User: The target is a helix-hairpin-helix domain-containing protein from Mammaliicoccus sciuri, possibly just one domain of it: MPSVNTNQSTNDKVEVNINTGDKSEIEKLPGIGPSKADAILHYRETNGEFKTVDDLKKVKGFGDKTVESLKDFIVLN

The starting design is an antibody Fv: VH: QVQLQQPGAELVKPGASVKMSCKASGYTFTSSYITWVKQRPGQGLEWIGDIAPKYGVTNYNEKFKSKATLTVDTSSSTAYMQLRSLTSEDSAVYYCARMDGDDEYEVQYMDYWGQGTSVTVSS VL: DIVLTQSPVSLAVSLGQRATISCRASESLDDGGYSLLYWYQQKPGQAPKLLIYRASTLQSGIPARFSGSGSRTDFTLTIHPVEADDVATYYCQQTYSFVITFGGGTKLEIK

Backbone model:
Amino acid sequence: MPSVNTNQSTNDKVEVNINTGDKSEIEKLPGIGPSKADAILHYRETNGEFKTVDDLKKVKGFGDKTVESLKDFIVLN
Amino acid sequence: QVQLQQPGAELVKPGASVKMSCKASGYTFTSSYITWVKQRPGQGLEWIGDIAPKYGVTNYNEKFKSKATLTVDTSSSTAYMQLRSLTSEDSAVYYCARMDGDDEYEVQYMDYWGQGTSVTVSS
Amino acid sequence: DIVLTQSPVSLAVSLGQRATISCRASESLDDGGYSLLYWYQQKPGQAPKLLIYRASTLQSGIPARFSGSGSRTDFTLTIHPVEADDVATYYCQQTYSFVITFGGGTKLEIK
């Protein structure tokens, strides 16, 4: 990728790749504790990679509100 | 007001299959998971799995993955569980329950239960 | 799988007294600011009924003599004062893990 994270000098922006991140990386998402992180990992293992952020709505315990709150913090591949 | 209606009893032969219903009313069927729980006579409760009616996505306890198949019919607000290859170990009461989360938390708990379907496997 | 161990297996309590039921989890159930532990009452011949969610929040329509407390691995359901209508088996349950599990149950009787 030509862009570099150093241009994120605005700081503490969290960007989590839910297709490659491990449990501790996924737990960096706001409001995401160990239980919800495991749910993401379980879905990924059984269903393959997330194709869109909205695919999180298919993960147990992730509704419209939760997914909308996370969109700005998630990257995919 | 929320109700989950289940048939009361099923008598089945070993080796057969049974498909039981859980008809929901009093809420938006596609807004909550339906979960299934087994209780053998005089014993505790065992989670079988759940299904998200909106997406048809299922989550199974690995112990039951080869035994149970969960489906829904959203047009009739009905969830189904099929149990296959029945043995005496499958004789139990099977409950469906609405697995809900608060708007604020999306935490999963079983706030409304059906009355249970008593399955008896006998030759 | 997370094992939930309830104690005692059964207890007999006089009317008007306090019943205390323990649930211990094999690992912490805390997720964010909440403990993902729930209490159910099951009377003979009936489906379970939700009493307490998130360890300590009383479900709507449940009498205030039921209360829950605890965090992490140790949780308590308290019934005070005990009434005749409370004869039932009580189960704890967790949703912290993908596999939902229940405690083995605690039978409450009136002595």
């Amino acid at each position: 990728m030509p862009s570099v994270n150093t241009n994120q000098s605005t700081n503490d922006k969290v960007e989590v790749n839910i297709n490659t991140g491990d449990k501790s990386e996924i737990e960096k998402l706001p409001g995401i504790g160990p239980s919800k992180a495991d749910a993401i990992l379980h879905y990924r293992e059984t269903n393959g990679e997330f194709k869109t952020v909205d695919d999180l709505k298919k993960v147990k315990g992730f509704g419209d509100k939760t997914v909308e709150s996370l969109k700005d913090f998630i990257v995919l591949n | 007001q929320v109700q989950l209606q289940q048939p009361g009893a099923e008598l089945v032969k070993p080796g057969a299959s049974v498909k039981m219903s859980c008809k929901a009313s009093g809420y938006t069927f596609t807004s909550s998971y339906i979960t299934w729980v087994k209780q053998r006579p005089g014993q505790g409760l065992e989670w079988i799995g759940d299904i998200a009616p909106k997406y048809g996505v299922t989550n199974y306890n690995e112990k039951f993955k080869s035994k149970a198949t969960l489906t829904v019919d959203t047009s009739s607000s009905t969830a189904y569980m099929q149990l296959r290859s029945l043995t005496s170990e499958d004789s139990a009461v099977y409950y469906c329950a609405r697995m809900d989360g608060d708007d604020e938390y999306e935490v999963q708990y079983m706030d409304y239960w059906g009355q249970g379907t008593s399955v008896t496997v006998s030759s | 799988d997370i094992v939930l161990t309830q104690s005692p297996v059964s207890l007999a309590v006089s009317l008007g007294q306090r019943a205390t039921i323990s649930c211990r989890a094999s690992e912490s159930l805390d997720d964010g600011g909440y403990s993902l532990l729930y209490w159910y009452q099951q009377k003979p011949g009936q489906a379970p009924k939700l009493l307490i969610y998130r360890a300590s929040t009383l479900q709507s329509g449940i009498p205030a003599r039921f209360s829950g407390s605890g965090s992490r691995t140790d949780f308590t359901l308290t019934i005070h004062p005990v009434e005749a209508d409370d004869v039932a088996t009580y189960y704890c349950q967790q949703t912290y893990s993908f596999v939902i599990t229940f405690g083995g149950g605690t039978k409450l009787e009136i002595k």

How does it sit on the target?

Expert: All structures and binding changes here come from a model's predictions, not from measurement. H: and L: mark the binder's heavy and light chains, target residues have no prefix, and numbering runs sequentially along each chain.

H:Y33, H:D50 and H:N59 gather around the target's loop residue K60, with H:D50 forming a salt bridge to it. H:Y55 rests against the helical residues K57 and K58, and H:E106 hydrogen bonds to T66. In CDR-L3, L:Y96 lies against P34 and L:F98 against H42.

User: What does H:M99E do?

Expert: It gives a predicted gain. The methionine in CDR-H3 only grazes K60, whereas glutamate forms a salt bridge with it. More negative charge around the lysine probably explains the benefit. This variant becomes the parent, on which further mutations are made.

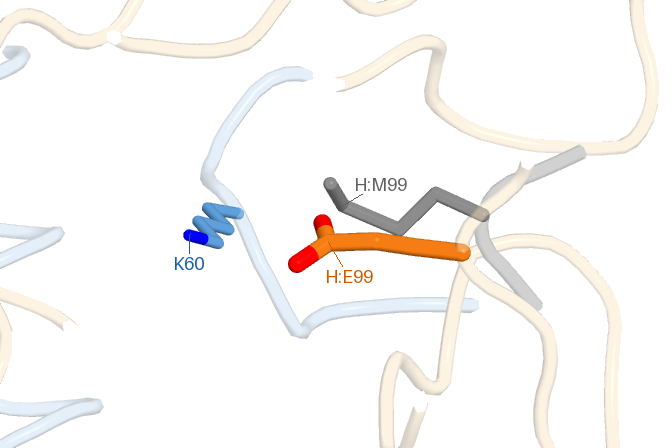
H:M99E beside K60, with the old side chain gray, the new one orange and the target blue. Only one of the repeated predictions is pictured each time, with dashes for its possible hydrogen bonds; some don't hold up in repeat predictions, and the text doesn't count them.

User: What about H:Y55E, L:F98I and L:I100F together?

Expert: They bring a large predicted loss, so the parent stays. In the parent, H:Y55 lies against K57 and K58, L:F98 meets A39 and H42, and L:I100 brushes K60. The variant cannot be placed reliably on the target, so its contacts are unknown and no single mutation can be blamed.

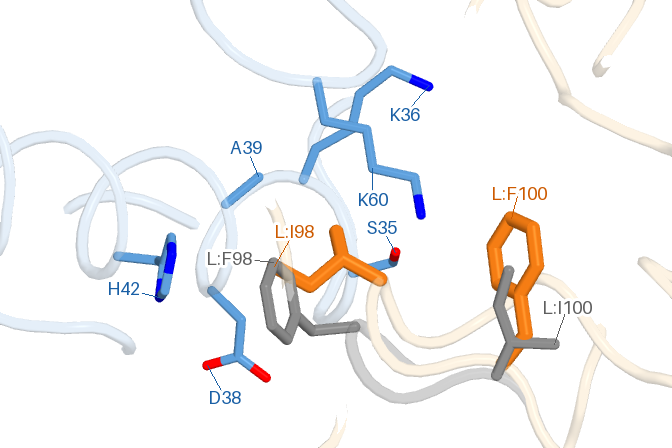
L:F98I and L:I100F laid onto the parent's pose, near target residues including A39, H42 and K60.

User: And H:D50N with H:E106W?

Expert: The predicted loss is large, and both are dropped. Neutral H:N50 in CDR-H2 gives up the salt bridge and hardly reaches K60. In CDR-H3, tryptophan trades the glutamate's hydrogen bonds to T66 and the G63 backbone for contact with S35, A39 and K60. Elsewhere, H:E104 gains a backbone hydrogen bond to K36, and E45 pairs with H:K65 but also nears the like-charged H:E62. Losing either acid's interactions could account for the result.

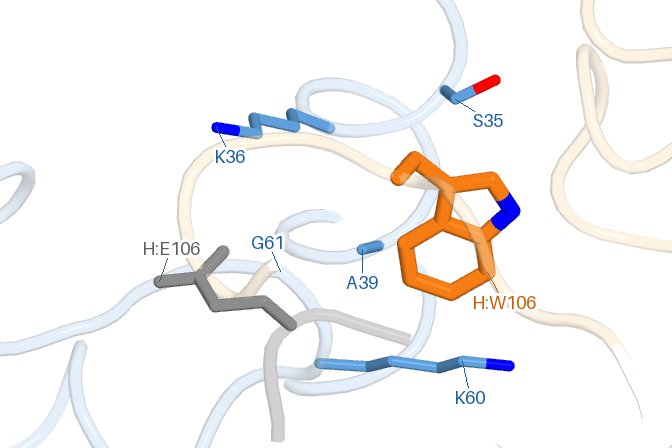
H:E106W near S35, A39 and K60, with the parent laid onto the new pose.

User: How does H:Y105F with H:E106D fare?

Expert: This CDR-H3 pair is a predicted loss and is not kept. H:Y105 shares a backbone-to-backbone hydrogen bond with G61, while phenylalanine has no stable contact. H:D106 leaves G63 and T66 and only skims K36, although H:Q108 gains contact with K60. Aspartate may be too short, but its effect cannot be separated from the phenylalanine's.

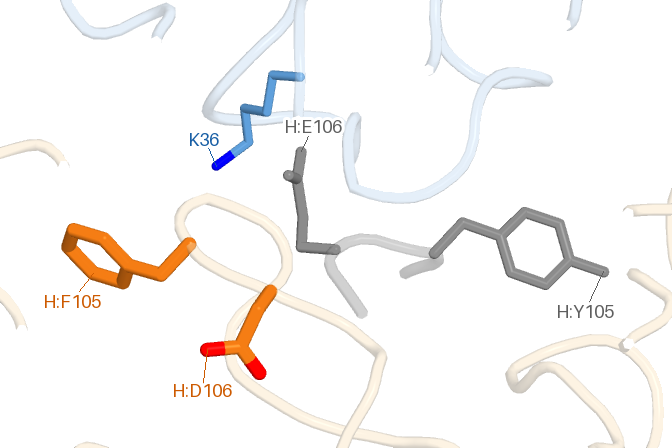
H:Y105F and H:E106D with K36, the parent laid onto the new pose.

User: What happens with H:N59Q?

Expert: A predicted loss follows, so asparagine stays. This CDR-H2 residue lightly touches H42 and K60, and the longer glutamine settles against K60. L:D31 and L:Y96 gain contact with S35, while H:V57 loses Y43. These shifts do not clearly explain the loss.

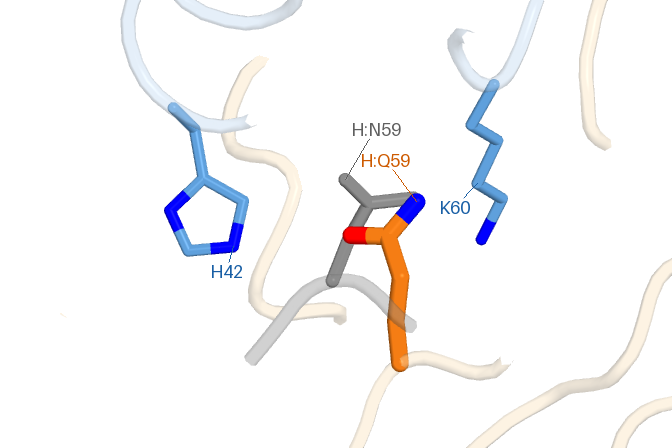
H:N59Q with the target's H42 and K60.

User: And L:S97P?

Expert: That comes out as a predicted loss, leaving the parent in place. The CDR-L3 serine brushes S35, whereas proline rests on D38. L:Y96 also gains contact with S35, and H:Q108 and L:F98 with K60. The added contacts do not explain the outcome, though proline's rigid backbone may suit this position poorly.

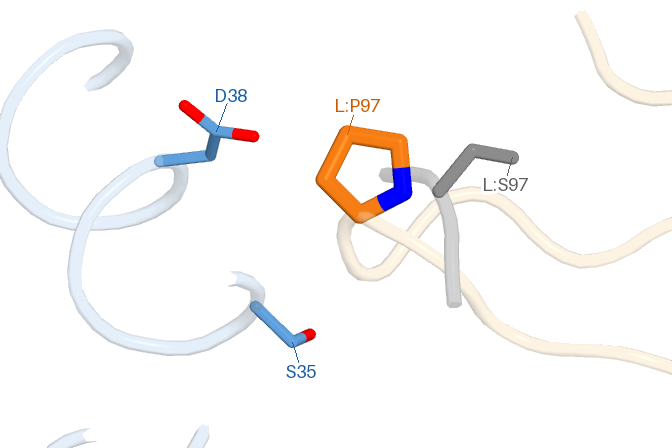
L:S97P near S35 and D38, with the parent laid onto the new pose.

User: What comes of L:G32I with L:Y96F?

Expert: A predicted gain, and both join the parent. The CDR-L1 glycine has no lasting contact, but isoleucine lies along the target's loop at G31, I32 and G33. L:F96 keeps the tyrosine's contact with P34 and adds packing and a backbone hydrogen bond to S35. The pose shifts: H:V57 moves from Y43 to K58, H:Q108 meets K60, and L:D31 meets G33. Better nonpolar coverage of this stretch plausibly helps, though neither mutation is tested alone.

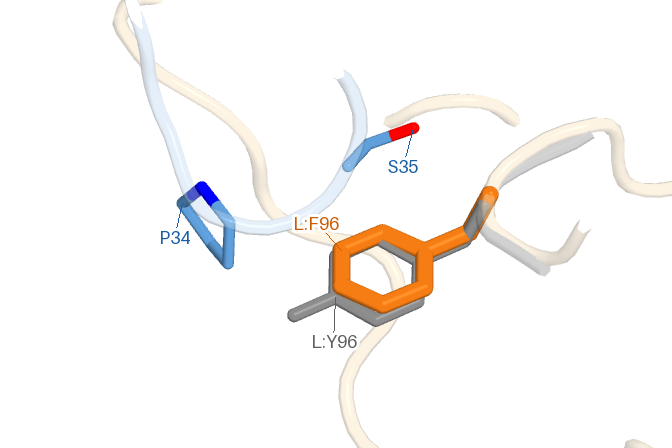
L:Y96F beside P34 and S35, with the previous parent laid onto the new pose.

User: How about H:Y55F, H:G101F and L:V99P?

Expert: Together they yield a predicted gain and are carried forward. H:F55 in CDR-H2 lies against K57 and K58 just as tyrosine does. In CDR-H3, H:F101 covers G61 and G63, where the binder's glycine makes no steady contact. Neither valine nor proline at L:99 in CDR-L3 engages the target. Elsewhere, H:N59 gains a hydrogen bond to H42 and L:F98 reaches K60. The target's glycines leave backbone exposed for a ring to lie on, which may help, but the credit belongs to the set.

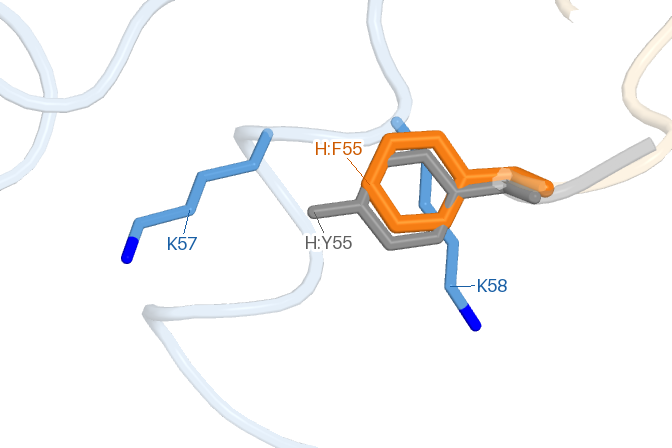
H:Y55F with the target's K57 and K58.

User: What do H:E106N and L:F96Y do?

Expert: They produce a predicted loss, and the parent is unchanged. H:E106 hydrogen bonds with K36, G63 and T66, while asparagine merely rests against K36. L:Y96 keeps P34 and the backbone hydrogen bond to S35 but loses the packing on that serine. New hydrogen bonds from H:Y33 to the G61 backbone and from H:D103 to the G63 backbone apparently do not compensate.

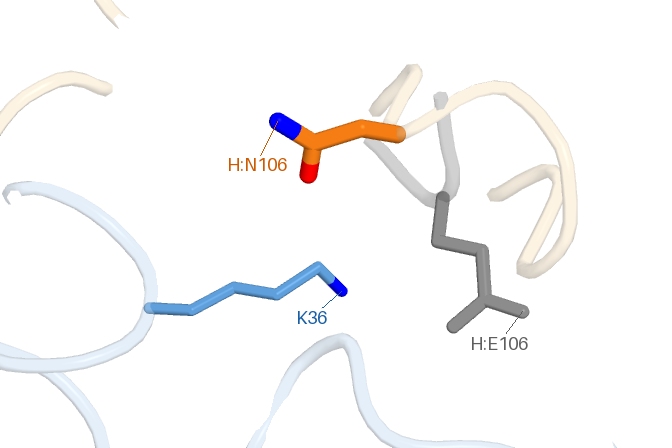
H:E106N beside K36, with the parent laid onto the new pose.

User: And H:E99D with L:S97T?

Expert: Predicted binding is about the same, so neither is adopted. Aspartate preserves the salt bridge to K60, suggesting that charge matters more than length there. Threonine hydrogen bonds to D38, which serine only grazes. H:Y33 gains a hydrogen bond to the K60 backbone while H:E106 lets go of G63, so these changes may cancel.

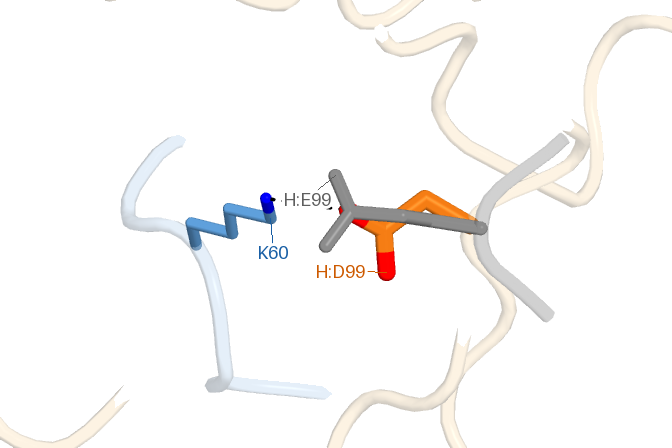
H:E99D with the target's K60.

User: What about L:S97T alone?

Expert: The prediction is essentially level, and serine stays. Threonine again turns a faint contact with D38 into a hydrogen bond. It may simply replace bonds that those groups would otherwise make with water.

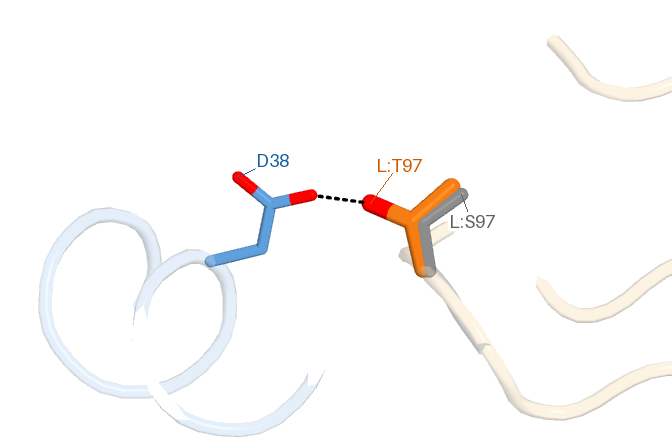
L:S97T with the target's D38.

User: How does H:Y33P turn out?

Expert: It causes a large predicted loss and is discarded. The CDR-H1 tyrosine lies against K60, and with proline no dependable binding position emerges. Removing the ring probably leaves the lysine less enclosed, and proline may also distort the backbone.

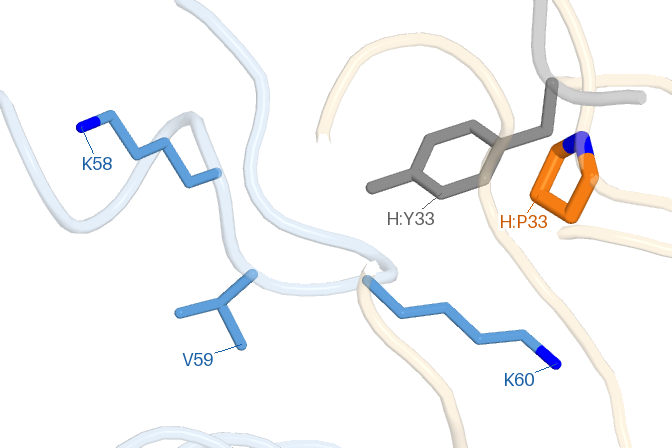
H:Y33P with the target's K58, V59 and K60.

User: What is the effect of L:D30L?

Expert: A predicted loss, so aspartate remains. Both side chains at this CDR-L1 position scarcely touch P34. On the other chain, H:E106 loses its packing against T66, but the local contacts offer no explanation.

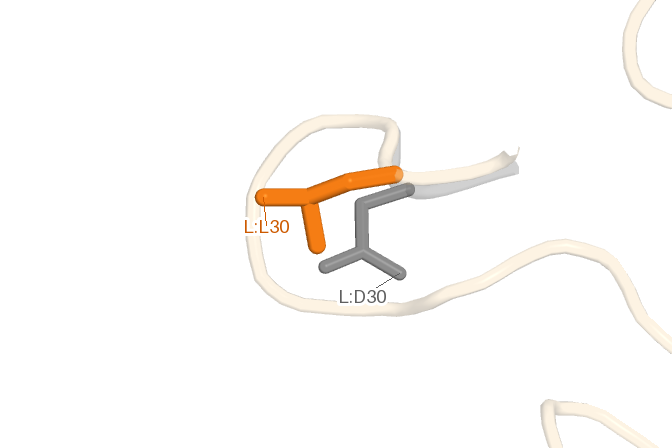
L:D30L, with no target residue near enough to be drawn.

User: And H:Q108N with L:I100L?

Expert: Predicted binding hardly moves, and the parent is retained. In CDR-H3, the shorter asparagine stays against K60 but loses the glutamine's hydrogen bond to the G61 backbone. In CDR-L3, leucine brushes K60 as isoleucine does. That hydrogen bond seems dispensable in this pairing.

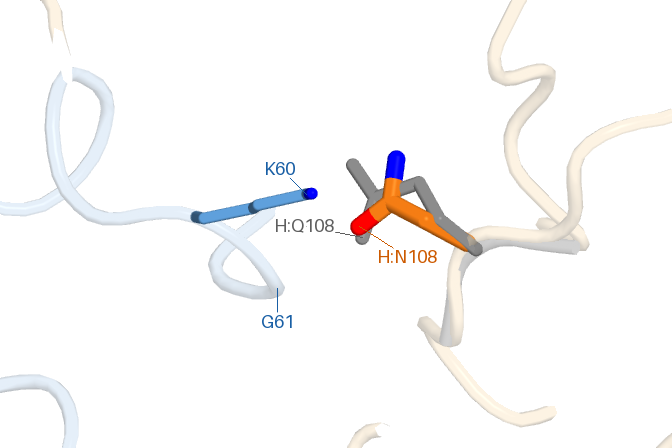
H:Q108N with the target's K60 and G61.

User: What happens with H:Y33W, L:D31I and L:F96S?

Expert: The result is a large predicted loss, and none is kept. Tryptophan preserves the tyrosine's contact with K60. L:D31 lies against G33 and S35 and hydrogen bonds to the S35 and K36 backbone, whereas isoleucine has no stable contact. L:S96 only skims P34 and S35, losing the packing and backbone hydrogen bond of L:F96. L:I32 also leaves the target's G31 and I32, and H:N59 loses its bond to H42. The disrupted light-chain patch is a likely cause, though tryptophan may contribute.

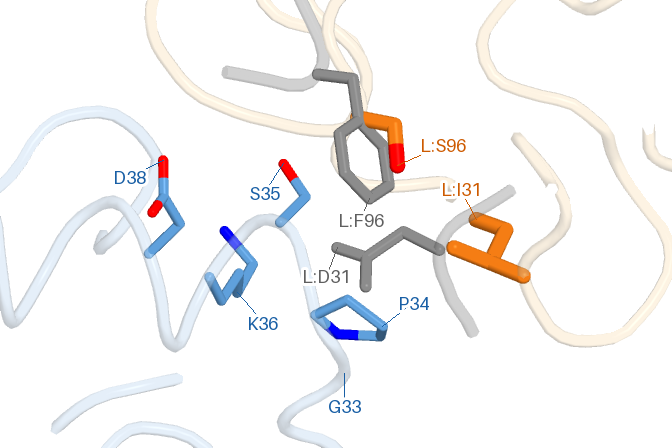
L:F96S and L:D31I near G33, P34, S35, K36 and D38.

User: Which design is best overall?

Expert: The one carrying H:Y55F, H:M99E, H:G101F, L:G32I, L:Y96F and L:V99P. It shows a large predicted gain over the start, with a confidently modelled interface: VH: QVQLQQPGAELVKPGASVKMSCKASGYTFTSSYITWVKQRPGQGLEWIGDIAPKFGVTNYNEKFKSKATLTVDTSSSTAYMQLRSLTSEDSAVYYCAREDFDDEYEVQYMDYWGQGTSVTVSS VL: DIVLTQSPVSLAVSLGQRATISCRASESLDDIGYSLLYWYQQKPGQAPKLLIYRASTLQSGIPARFSGSGSRTDFTLTIHPVEADDVATYYCQQTFSFPITFGGGTKLEIK

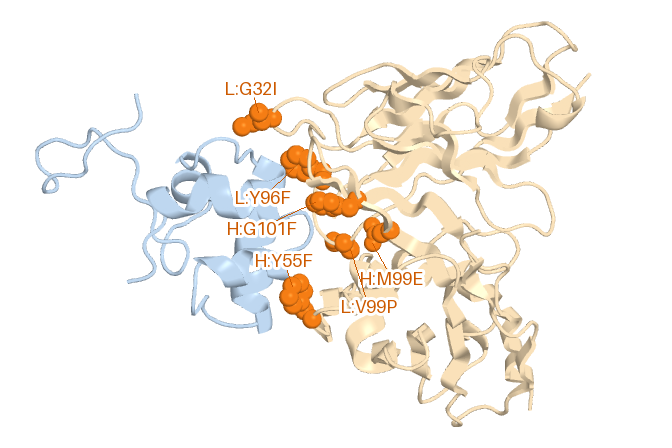
The whole final complex, with the target pale blue, the binder pale orange and side chains that differ from the start as orange spheres.

User: What does this target want from a binder?

Expert: The predictions favor surrounding K60 with acids and rings: H:D50, glutamate or apparently aspartate at H:99, H:Y33 and L:F98. They also favor glutamate at H:106, reaching G63 and T66. Every variant replacing it shows a predicted loss, though each carries another mutation.

Along the target's G31 to K36, the favored combination is nonpolar L:I32 and L:F96, with L:D31 accepting hydrogen bonds from the backbone. H:F55 covers K57 and K58, H:F101 covers G61 and G63, and H:N59 bonds to H42. Much of this evidence comes from grouped mutations, so individual contributions remain uncertain.

The predictions argue against proline at H:33 or L:97, glutamine at H:59 and leucine at L:30, and against combinations that strip the interface of its acids or rings. Conservative swaps at L:97, L:100 and H:108 appear tolerated but bring no predicted gain.